# Designing a nanobody against a GIY-YIG nuclease family protein

The target is a GIY-YIG nuclease family protein from Cyanobacteriota.

Target sequence: MTDDVEVQALAILDSLTNTPFEQCIPITRSFKNVTANASIYAVRHRELGLLYVGKTRYSRERFRDGHKAFLWSWLDHYDPEDVRLLLYPLDFIQLQTLSSSLEAIIIAAAKPPYNARYPARD

Starting nanobody (the binder), numbered sequentially like the target: QVQLVESGGGLVQAGGSLRLSCAASGRGFSLYSVGWFRQAPGKERDIVAAISGNAVYTYYADSVKGRFTISRDNAKNTVYLQMNSLKPEDTAVYYCNAQVLNLPVLILIVSWGQGTQVTVSS

Here is the predicted structure of the unmutated complex.
């Protein structure tokens, strides 16, 4: 039981880490048009890899954390075209019962640099 | 993708019981998480109960805990909702919904049934 949620979390982390960067969603000012299901998401850098992991609580609202990723890229002088977003949609069991545990396990395992610097509050 | 057909709805007096069935056709049903949702007139469709593909995880809305039981028989490609101690506020159209994540493209595949009416008279 407990190991099953950890197995799921590590499989999600594998997807967040190893999905080719070119398949991730570009971060642009049109980011407000990204439709998000309830998801665990990653902010990916072309060269540095996984910068941040979070979850969205709003399955039918515009994705709001794209603004944070854009600001972080600008503040740390990254080229915005080298930073992309990857969404891992959750089914309703994962959403209703597991989402906080999945997020916590993934963050603890991957230790993305922006999660230590800007802890999740969403 | 699976196709879903609900059955077992009807008219029942308060305090009575009904058993809904969600029969699936198509491949891979045991991989899908399945949920029962309900929609009363003028209201949004709300989740009632859900079960993971391997049946390890279940979820119940607070309004139905202790009265409803979700189960599945993967050999028969069927999910059941046993509804006991029915109340007039349980009156709604009940829908089953099946979800699975299509890896590696990270697209959630969603199928809905056509719905079955449950009417609980006082």
């Amino acid at each position: 039981m407990t190991d099953d949620v950890e197995v799921q979390a590590l499989a999600i982390l594998d997807s967040l880490t190893n999905t080719p960067f070119e398949q991730c969603i570009p971060i642009t000012r049109s980011f407000k048009n990204v439709t998000a299901n309830a998801s665990i998401y990653a902010v990916r850098h072309r060269e540095l890899g996984l910068l941040y992991v979070g979850k969205t609580r709003y399955s039918r609202e515009r994705f709001r954390d794209g603004h944070k990723a854009f600001l972080w890229s600008w503040l740390d002088h990254y080229d915005p075209e080298d930073v992309r977003l990857l969404l891992y949609p959750l089914d309703f069991i994962q959403l209703q019962t597991l989402s906080s545990s999945l997020e916590a396990i993934i963050i603890a395992a991957a230790k993305p640099p922006y999660n230590a610097r800007y802890p999740a509050r969403d | 993708q699976v196709q879903l057909v609900e059955s077992g709805g009807g008219l029942v007096q308060a305090g009575g019981s009904l058993r809904l069935s969600c029969a699936a056709s198509g491949r891979g049903f045991s991989l899908y998480s399945v949920g029962w949702f309900r929609q009363a007139p003028g209201k949004e469709r709300d989740i009632v109960a859900a079960i993971s593909g391997n049946a390890v995880y279940t979820y119940y809305a607070d309004s139905v805990k202790g009265r409803f039981t979700i189960s599945r028989d993967n050999a028969k490609n069927t999910v059941y909702l046993q509804m006991n101690s029915l109340k007039p506020e349980d009156t709604a159209v009940y829908y089953c919904n099946a979800q699975v994540l299509n890896l590696p493209v990270l697209i959630l595949i969603v199928s809905w049934g056509q719905g079955t009416q449950v009417t609980v008279s006082s």

All structures and binding outcomes here are computed, not measured.

## Trial 1

Is the binder predicted to attach to the target better after L108V? No, it attaches far less well in the model. The binder's L108, in CDR3, rests against the target's D91, and with valine no reliable binding pose emerges. Valine is shorter and branches close to the backbone, so it may not reach far enough.

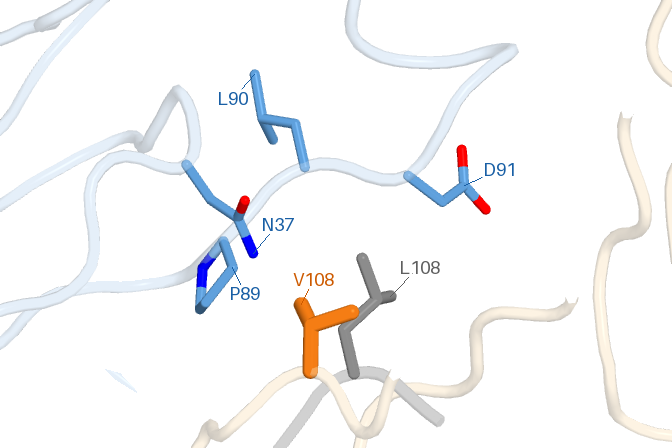
L108V near the target's N37, P89, L90 and D91, with the old side chain gray, the new one orange and target residues blue. In every panel, a dashed line is a polar contact in that particular model; a bond that most other predictions lack is treated as absent in the text.

## Trial 2

Does S33F+V56M represent a predicted improvement in binding? No, a large regression. The binder's S33 (CDR1) hydrogen-bonds to the target's D91 and touches F92, while its V56 (CDR2) only grazes the target's D4. The variant finds no convincing pose. Phenylalanine adds bulk and removes the hydrogen-bonding hydroxyl, a plausible cause, though V56M may contribute.

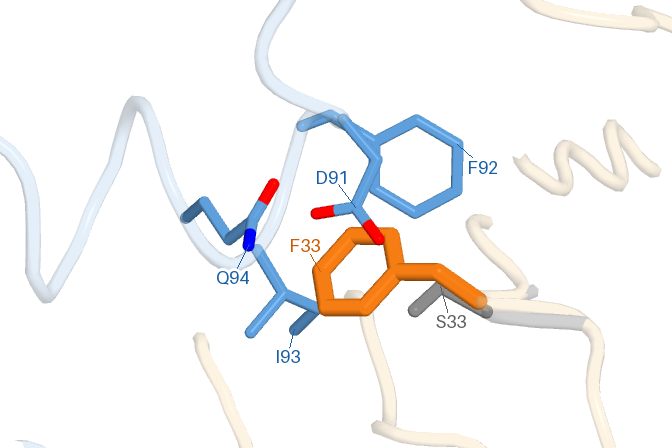
S33F overlaid on the parent's pose, near the target's D91, F92 and I93.

## Trial 3

Should S52W be avoided? Yes, predicted binding drops sharply. The binder's S52, in CDR2, just brushes the target's I93, and the tryptophan variant cannot be placed with confidence. A light contact need not mean spare room: the large indole ring probably does not fit.

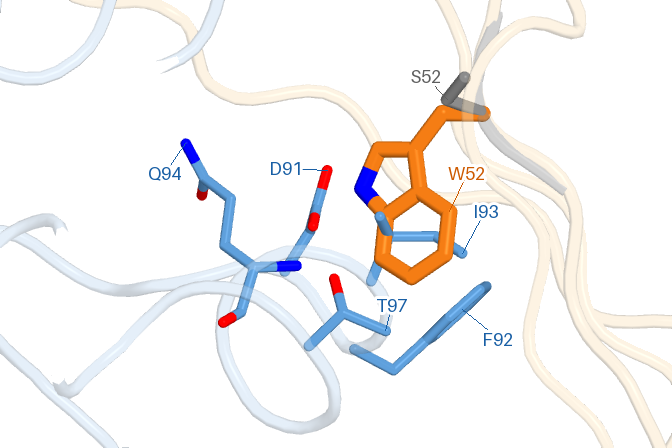
S52W overlaid on the parent's pose, near the target's F92, I93 and T97.

## Trial 4

Does Q99R sacrifice predicted binding strength? Yes, a great deal of it. The binder's Q99, in CDR3, lies against the target's D91 and F92 and hydrogen-bonds to the F92 backbone. Arginine might seem a good partner for the acidic D91, but it yields no dependable pose. Its longer side chain may be unable to reproduce that backbone bond.

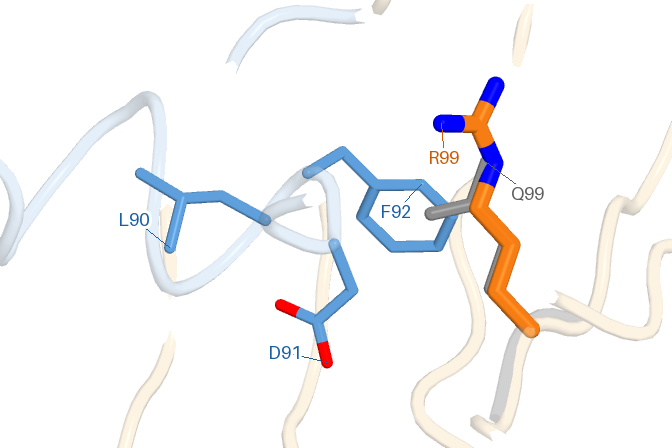
Q99R overlaid on the parent's pose, near the target's L90, D91 and F92.

## Trial 5

Is L101E expected to strengthen or weaken the complex? It weakens it greatly. The binder's L101, in CDR3, covers the target's Y88 and P89, and glutamate leaves the binding pose uncertain. A negative charge probably suits neither this largely nonpolar strand nor the target's nearby D91.

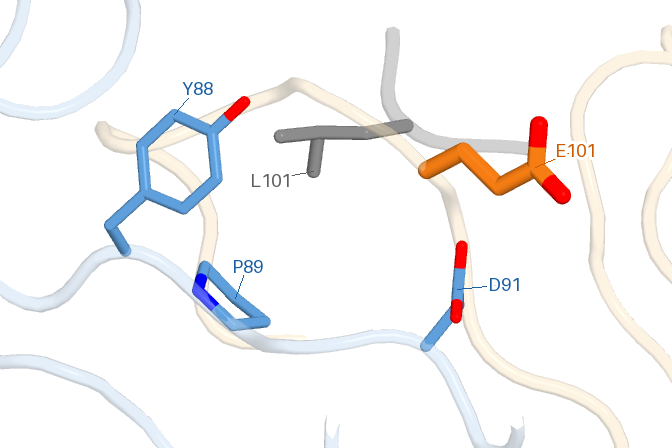
L101E near the target's Y88, P89 and D91.

## Trial 6

Does the modelled binder attach better after Q99F? No, far less well. The binder's Q99 hydrogen-bonds to the backbone of the target's F92, which a phenylalanine side chain cannot do, and no credible pose results. Taken with Q99R, this suggests that glutamine's shape and amide matter more than added charge or hydrophobic surface.

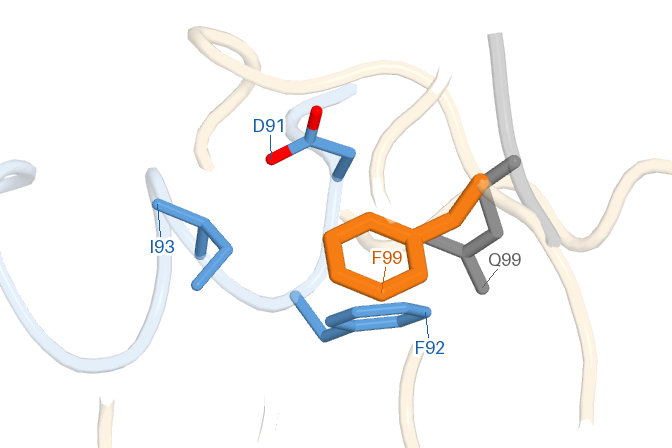
Q99F overlaid on the parent's pose, near the target's D91, F92 and I93.

## Trial 7

Is G35L+L108R an improvement in predicted binding? No, a severe regression. The binder's G35 (CDR1) sits at the edge of contact with the target's F92, and its L108 meets the target's D91. The variant has no well-defined pose. Leucine may fill space that F92 needs, or arginine may fit poorly despite its complementary charge; the trial cannot separate the two.

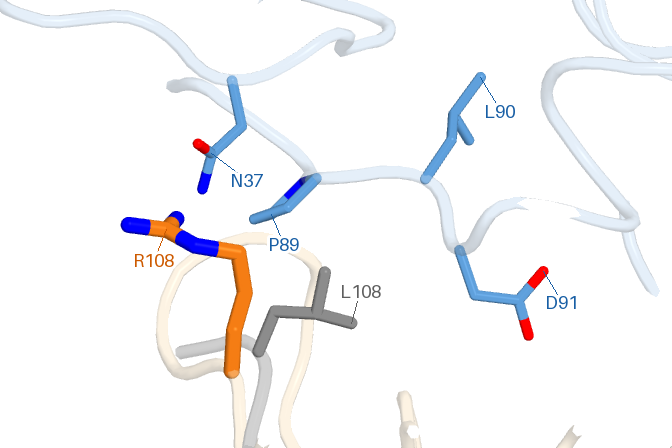
L108R overlaid on the parent's pose, near the target's N37, P89 and D91.

## Trial 8

Should Y57S+L106I be avoided? Yes, computed binding falls steeply. The binder's Y57 (CDR2) hydrogen-bonds to the target's D4 and lies across I93 and L98, while its L106 (CDR3) contacts the target's L86 and Y88. No trustworthy pose remains. Losing the broad tyrosine ring looks the likelier cause, although isoleucine's different branching could also matter.

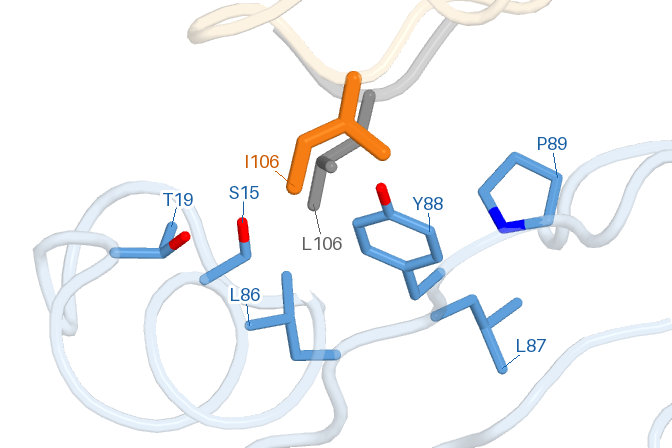
L106I near the target's S15, L86 and Y88.

## Trial 9

Does V105S sacrifice binding strength? No, predicted strength improves. Neither valine nor serine at this CDR3 position makes lasting contact with the target, so the contacts do not explain the gain. A small polar residue may simply suit the loop better. V105S joins the parent sequence, the best design so far, on which later trials build.

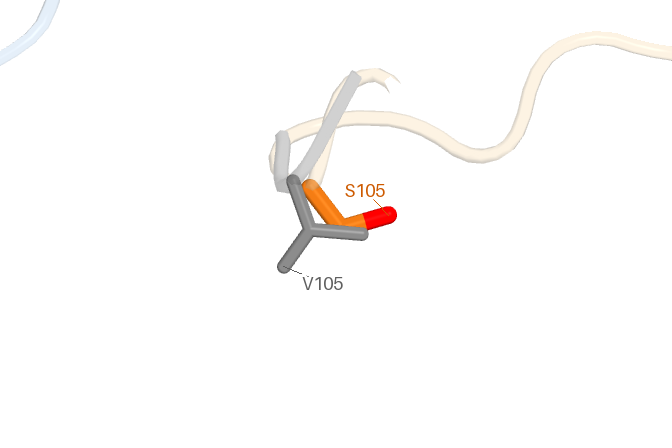
V105S, with no target residue close enough to be drawn.

## Trial 10

Does L101T+L108F strengthen or weaken the modelled complex? It strengthens it. The binder's L101 rested on the target's Y88 and P89; T101 keeps the Y88 contact and hydrogen-bonds to the P89 backbone. The binder's L108 touched the target's D91, while F108 also reaches N37 and P89. Elsewhere, the binder's Y59 loses the target's T97, and its N97 loses the target's F92.

The new bond and broader ring plausibly outweigh these losses, though neither mutation can be credited alone. Both enter the parent sequence.

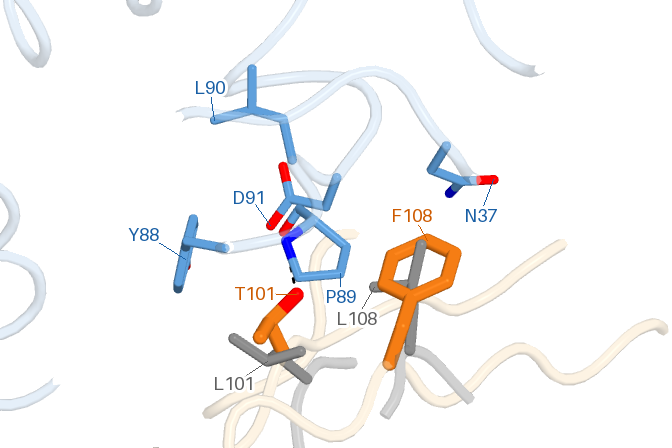
L101T+L108F near the target's N37, Y88, P89 and D91.

## Trial 11

After Y59D, is the binder expected to attach better? No, much less well. The binder's Y59, in CDR2, leans on the target's Q96. Aspartate only skims the target's Q96 and T97, and the binder shifts position. A short, charged side chain probably cannot replace the ring's support against this helix.

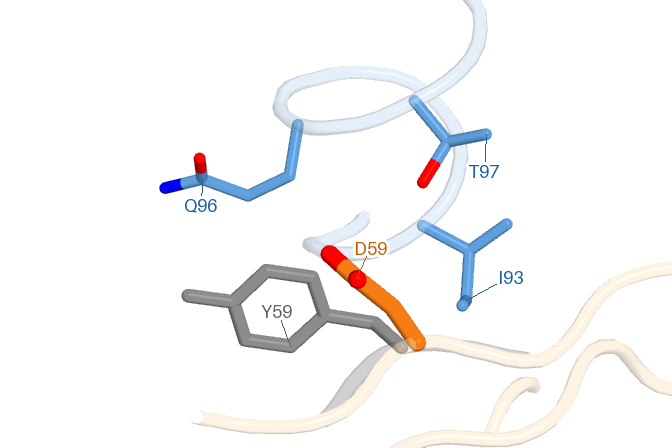
Y59D near the target's I93, Q96 and T97.

## Trial 12

Does S33I+Q99N improve predicted binding? No, it is a major regression. The binder's S33 hydrogen-bonds to the target's D91 and touches I93, while its Q99 bonds to the target's F92 backbone. The variant settles into no reliable pose. Isoleucine lacks a hydroxyl and asparagine is shorter than glutamine, so either or both bonds may fail.

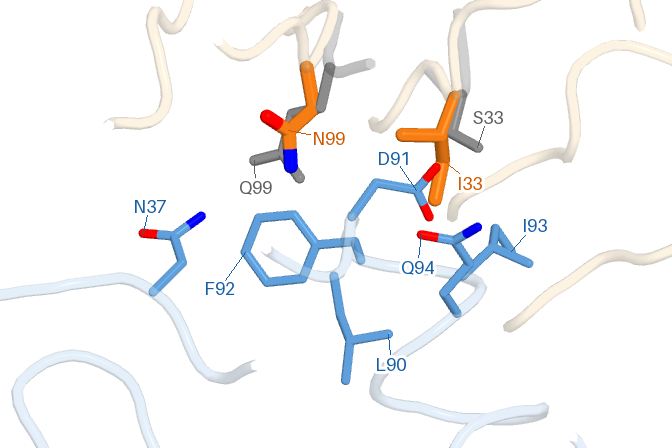
S33I+Q99N overlaid on the parent's pose, near the target's D91, F92 and I93.

## Trial 13

Should L103V+L106Y be avoided? Yes, modelled binding drops heavily. In CDR3, the binder's L103 contacts the target's A11, I12 and Y88, and its L106 contacts the target's L86 and Y88. The variant cannot be positioned reliably. Shrinking one leucine while enlarging the other may spoil the hydrophobic fit, though either mutation could be responsible.

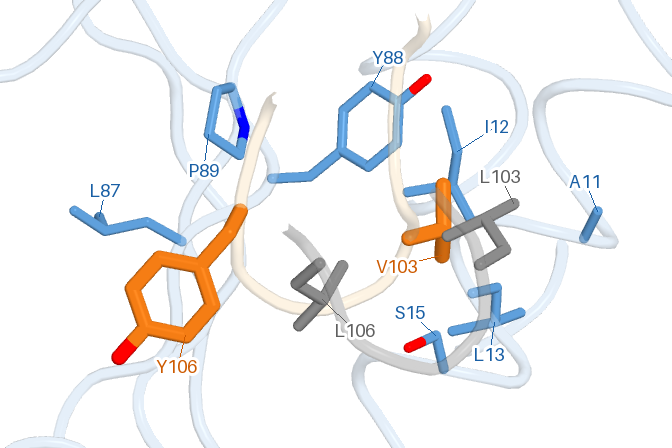
L103V+L106Y overlaid on the parent's pose, near the target's A11, I12 and Y88.

## Trial 14

Does S33T cost binding strength? No, computed strength improves. Like serine, the binder's T33 hydrogen-bonds to the target's D91 and touches D91 and I93. Meanwhile, the binder's Y59 and Q99 lose contact with the target's Q96 and D91, respectively. No new partner explains the gain, but the extra methyl group may tighten the fit while preserving the hydroxyl that phenylalanine and isoleucine lack. S33T is carried into the parent sequence.

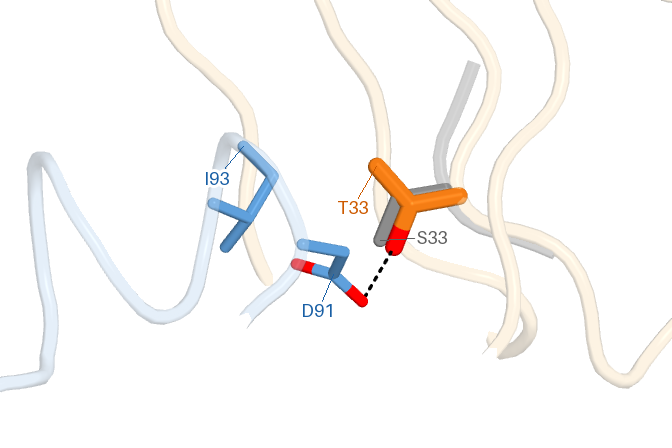
S33T near the target's D91 and I93.

## Trial 15

Is Y57I+Y59F predicted to strengthen or weaken the complex? It weakens it substantially. The binder's I57 keeps tyrosine's contacts with the target's I93 and L98 but loses D4. The ring at binder position 59 moves from the target's F92 to Q96. The binder's N54 and V56 also let go of the target's D4.

Although the binder's T33 and F37 gain contact with the target's F92, and its Q99 with D91, these apparently do not compensate for releasing D4. Neither mutation is tested alone.

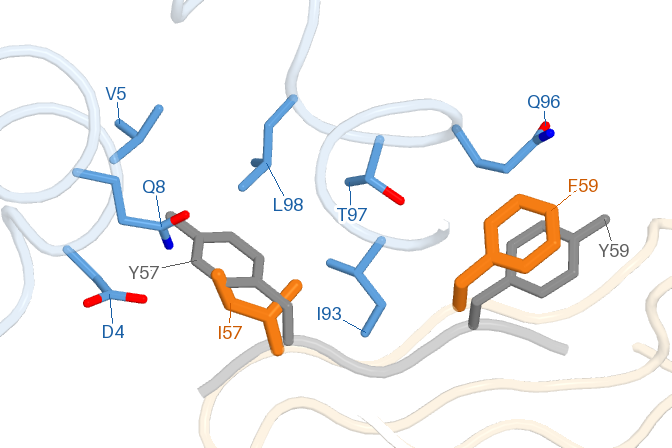
Y57I+Y59F near the target's D4, I93, Q96 and L98.

## Trial 16

Is the binder predicted to attach better after V56R+L106M? No, about as before. The binder's R56 keeps valine's contact with the target's D4 and adds D3, including a backbone hydrogen bond. Its M106 retains the target's L86 and Y88 and adds S15.

The binder's S52 and N54 also gain bonds to the target's D3, and its Y59 meets Q96. However, N54 loses its bond to the target's D4, and the binder's F108 loses the target's L90. Gains and losses may cancel, and the parent sequence stays unchanged.

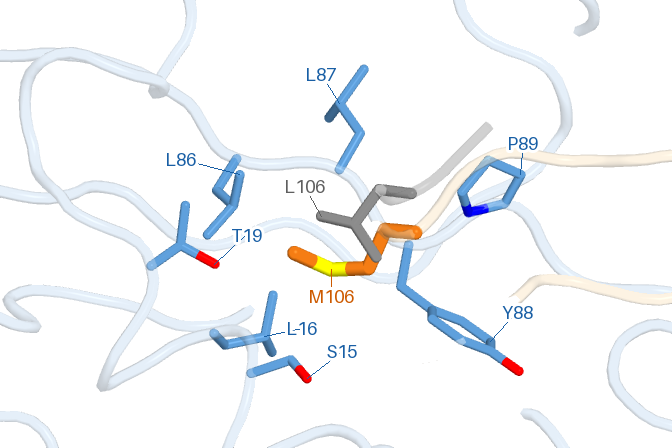
L106M near the target's S15, L86 and Y88.

## Trial 17

Does S52L+Y59E represent an improvement in modelled binding? No, a large regression. The binder's S52 lightly touches the target's I93, and its Y59 rests on the target's F92. No convincing pose survives. Both mutations echo earlier setbacks, adding bulk at position 52 and an acid at 59, so either could be the cause.

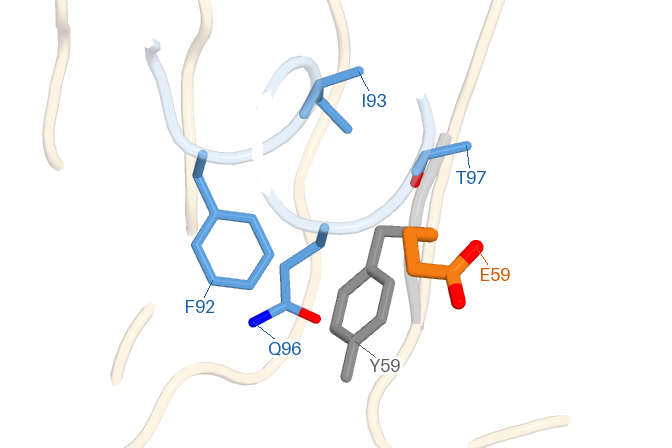
Y59E overlaid on the parent's pose, near the target's F92, I93 and Q96.

## Trial 18

Should Y59W be avoided? Not necessarily; it is predicted to be neutral. At binder position 59, tryptophan lies against the target's F92 just as tyrosine does. An aromatic ring seems to suit this site, but a larger one adds no clear benefit. The parent sequence keeps Y59.

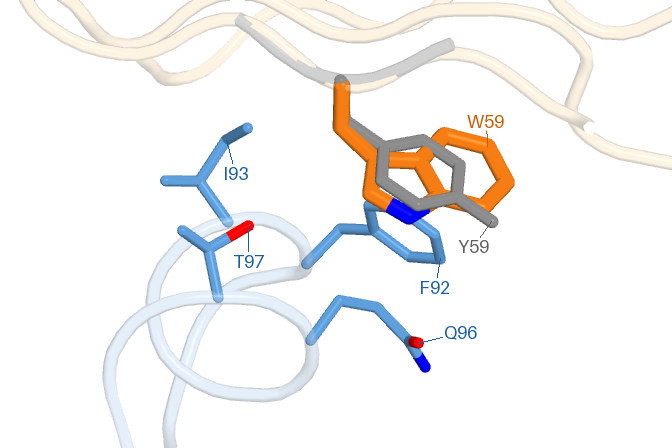
Y59W near the target's F92, I93, Q96 and T97.

## The best design and what the target wants

The best design carries S33T+L101T+V105S+L108F and is predicted to bind far better than the starting nanobody, with a confidently modelled interface.

Final sequence: QVQLVESGGGLVQAGGSLRLSCAASGRGFSLYTVGWFRQAPGKERDIVAAISGNAVYTYYADSVKGRFTISRDNAKNTVYLQMNSLKPEDTAVYYCNAQVTNLPSLIFIVSWGQGTQVTVSS

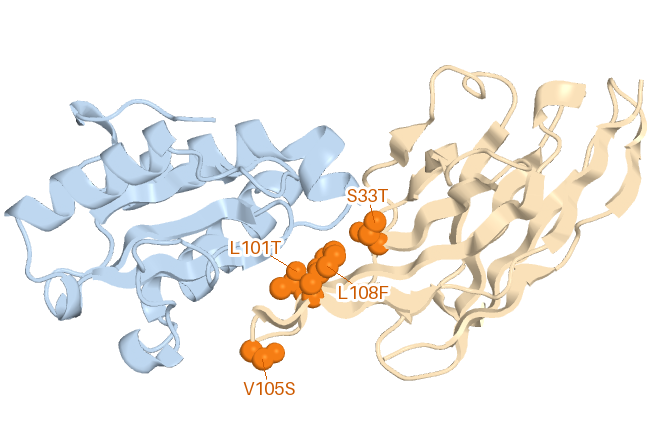
The final complex, with the target pale blue, the binder pale orange and side chains that differ from the start shown as orange spheres.

The predictions favor a binder that covers the target's Y88 to I93 with nonpolar surface and well-placed hydrogen bonds. On the binder, that means a small hydroxyl residue at 33, preferably threonine, for the target's D91, and glutamine at 99 for its F92 backbone. Threonine at 101 and phenylalanine at 108 are favored as a pair around the target's P89.

The binder's L103 and L106 supply hydrophobic contact with the target's Y88, with methionine at 106 tolerated alongside V56R. Its I47, A50 and a tyrosine or tryptophan at 59 meet the target's F92. Its N54, V56 and Y57 hold the target's D4, with Y57 also spanning I93 and L98. Serine is preferred to valine at binder position 105, despite making no steady contact.

On the binder, the predictions argue against bulk at 52, acids at 59 or 101, valine at 108 and replacing Q99. Less certainly, since these come from paired mutations, they also discourage losing the hydroxyl at 33 or the ring at 57.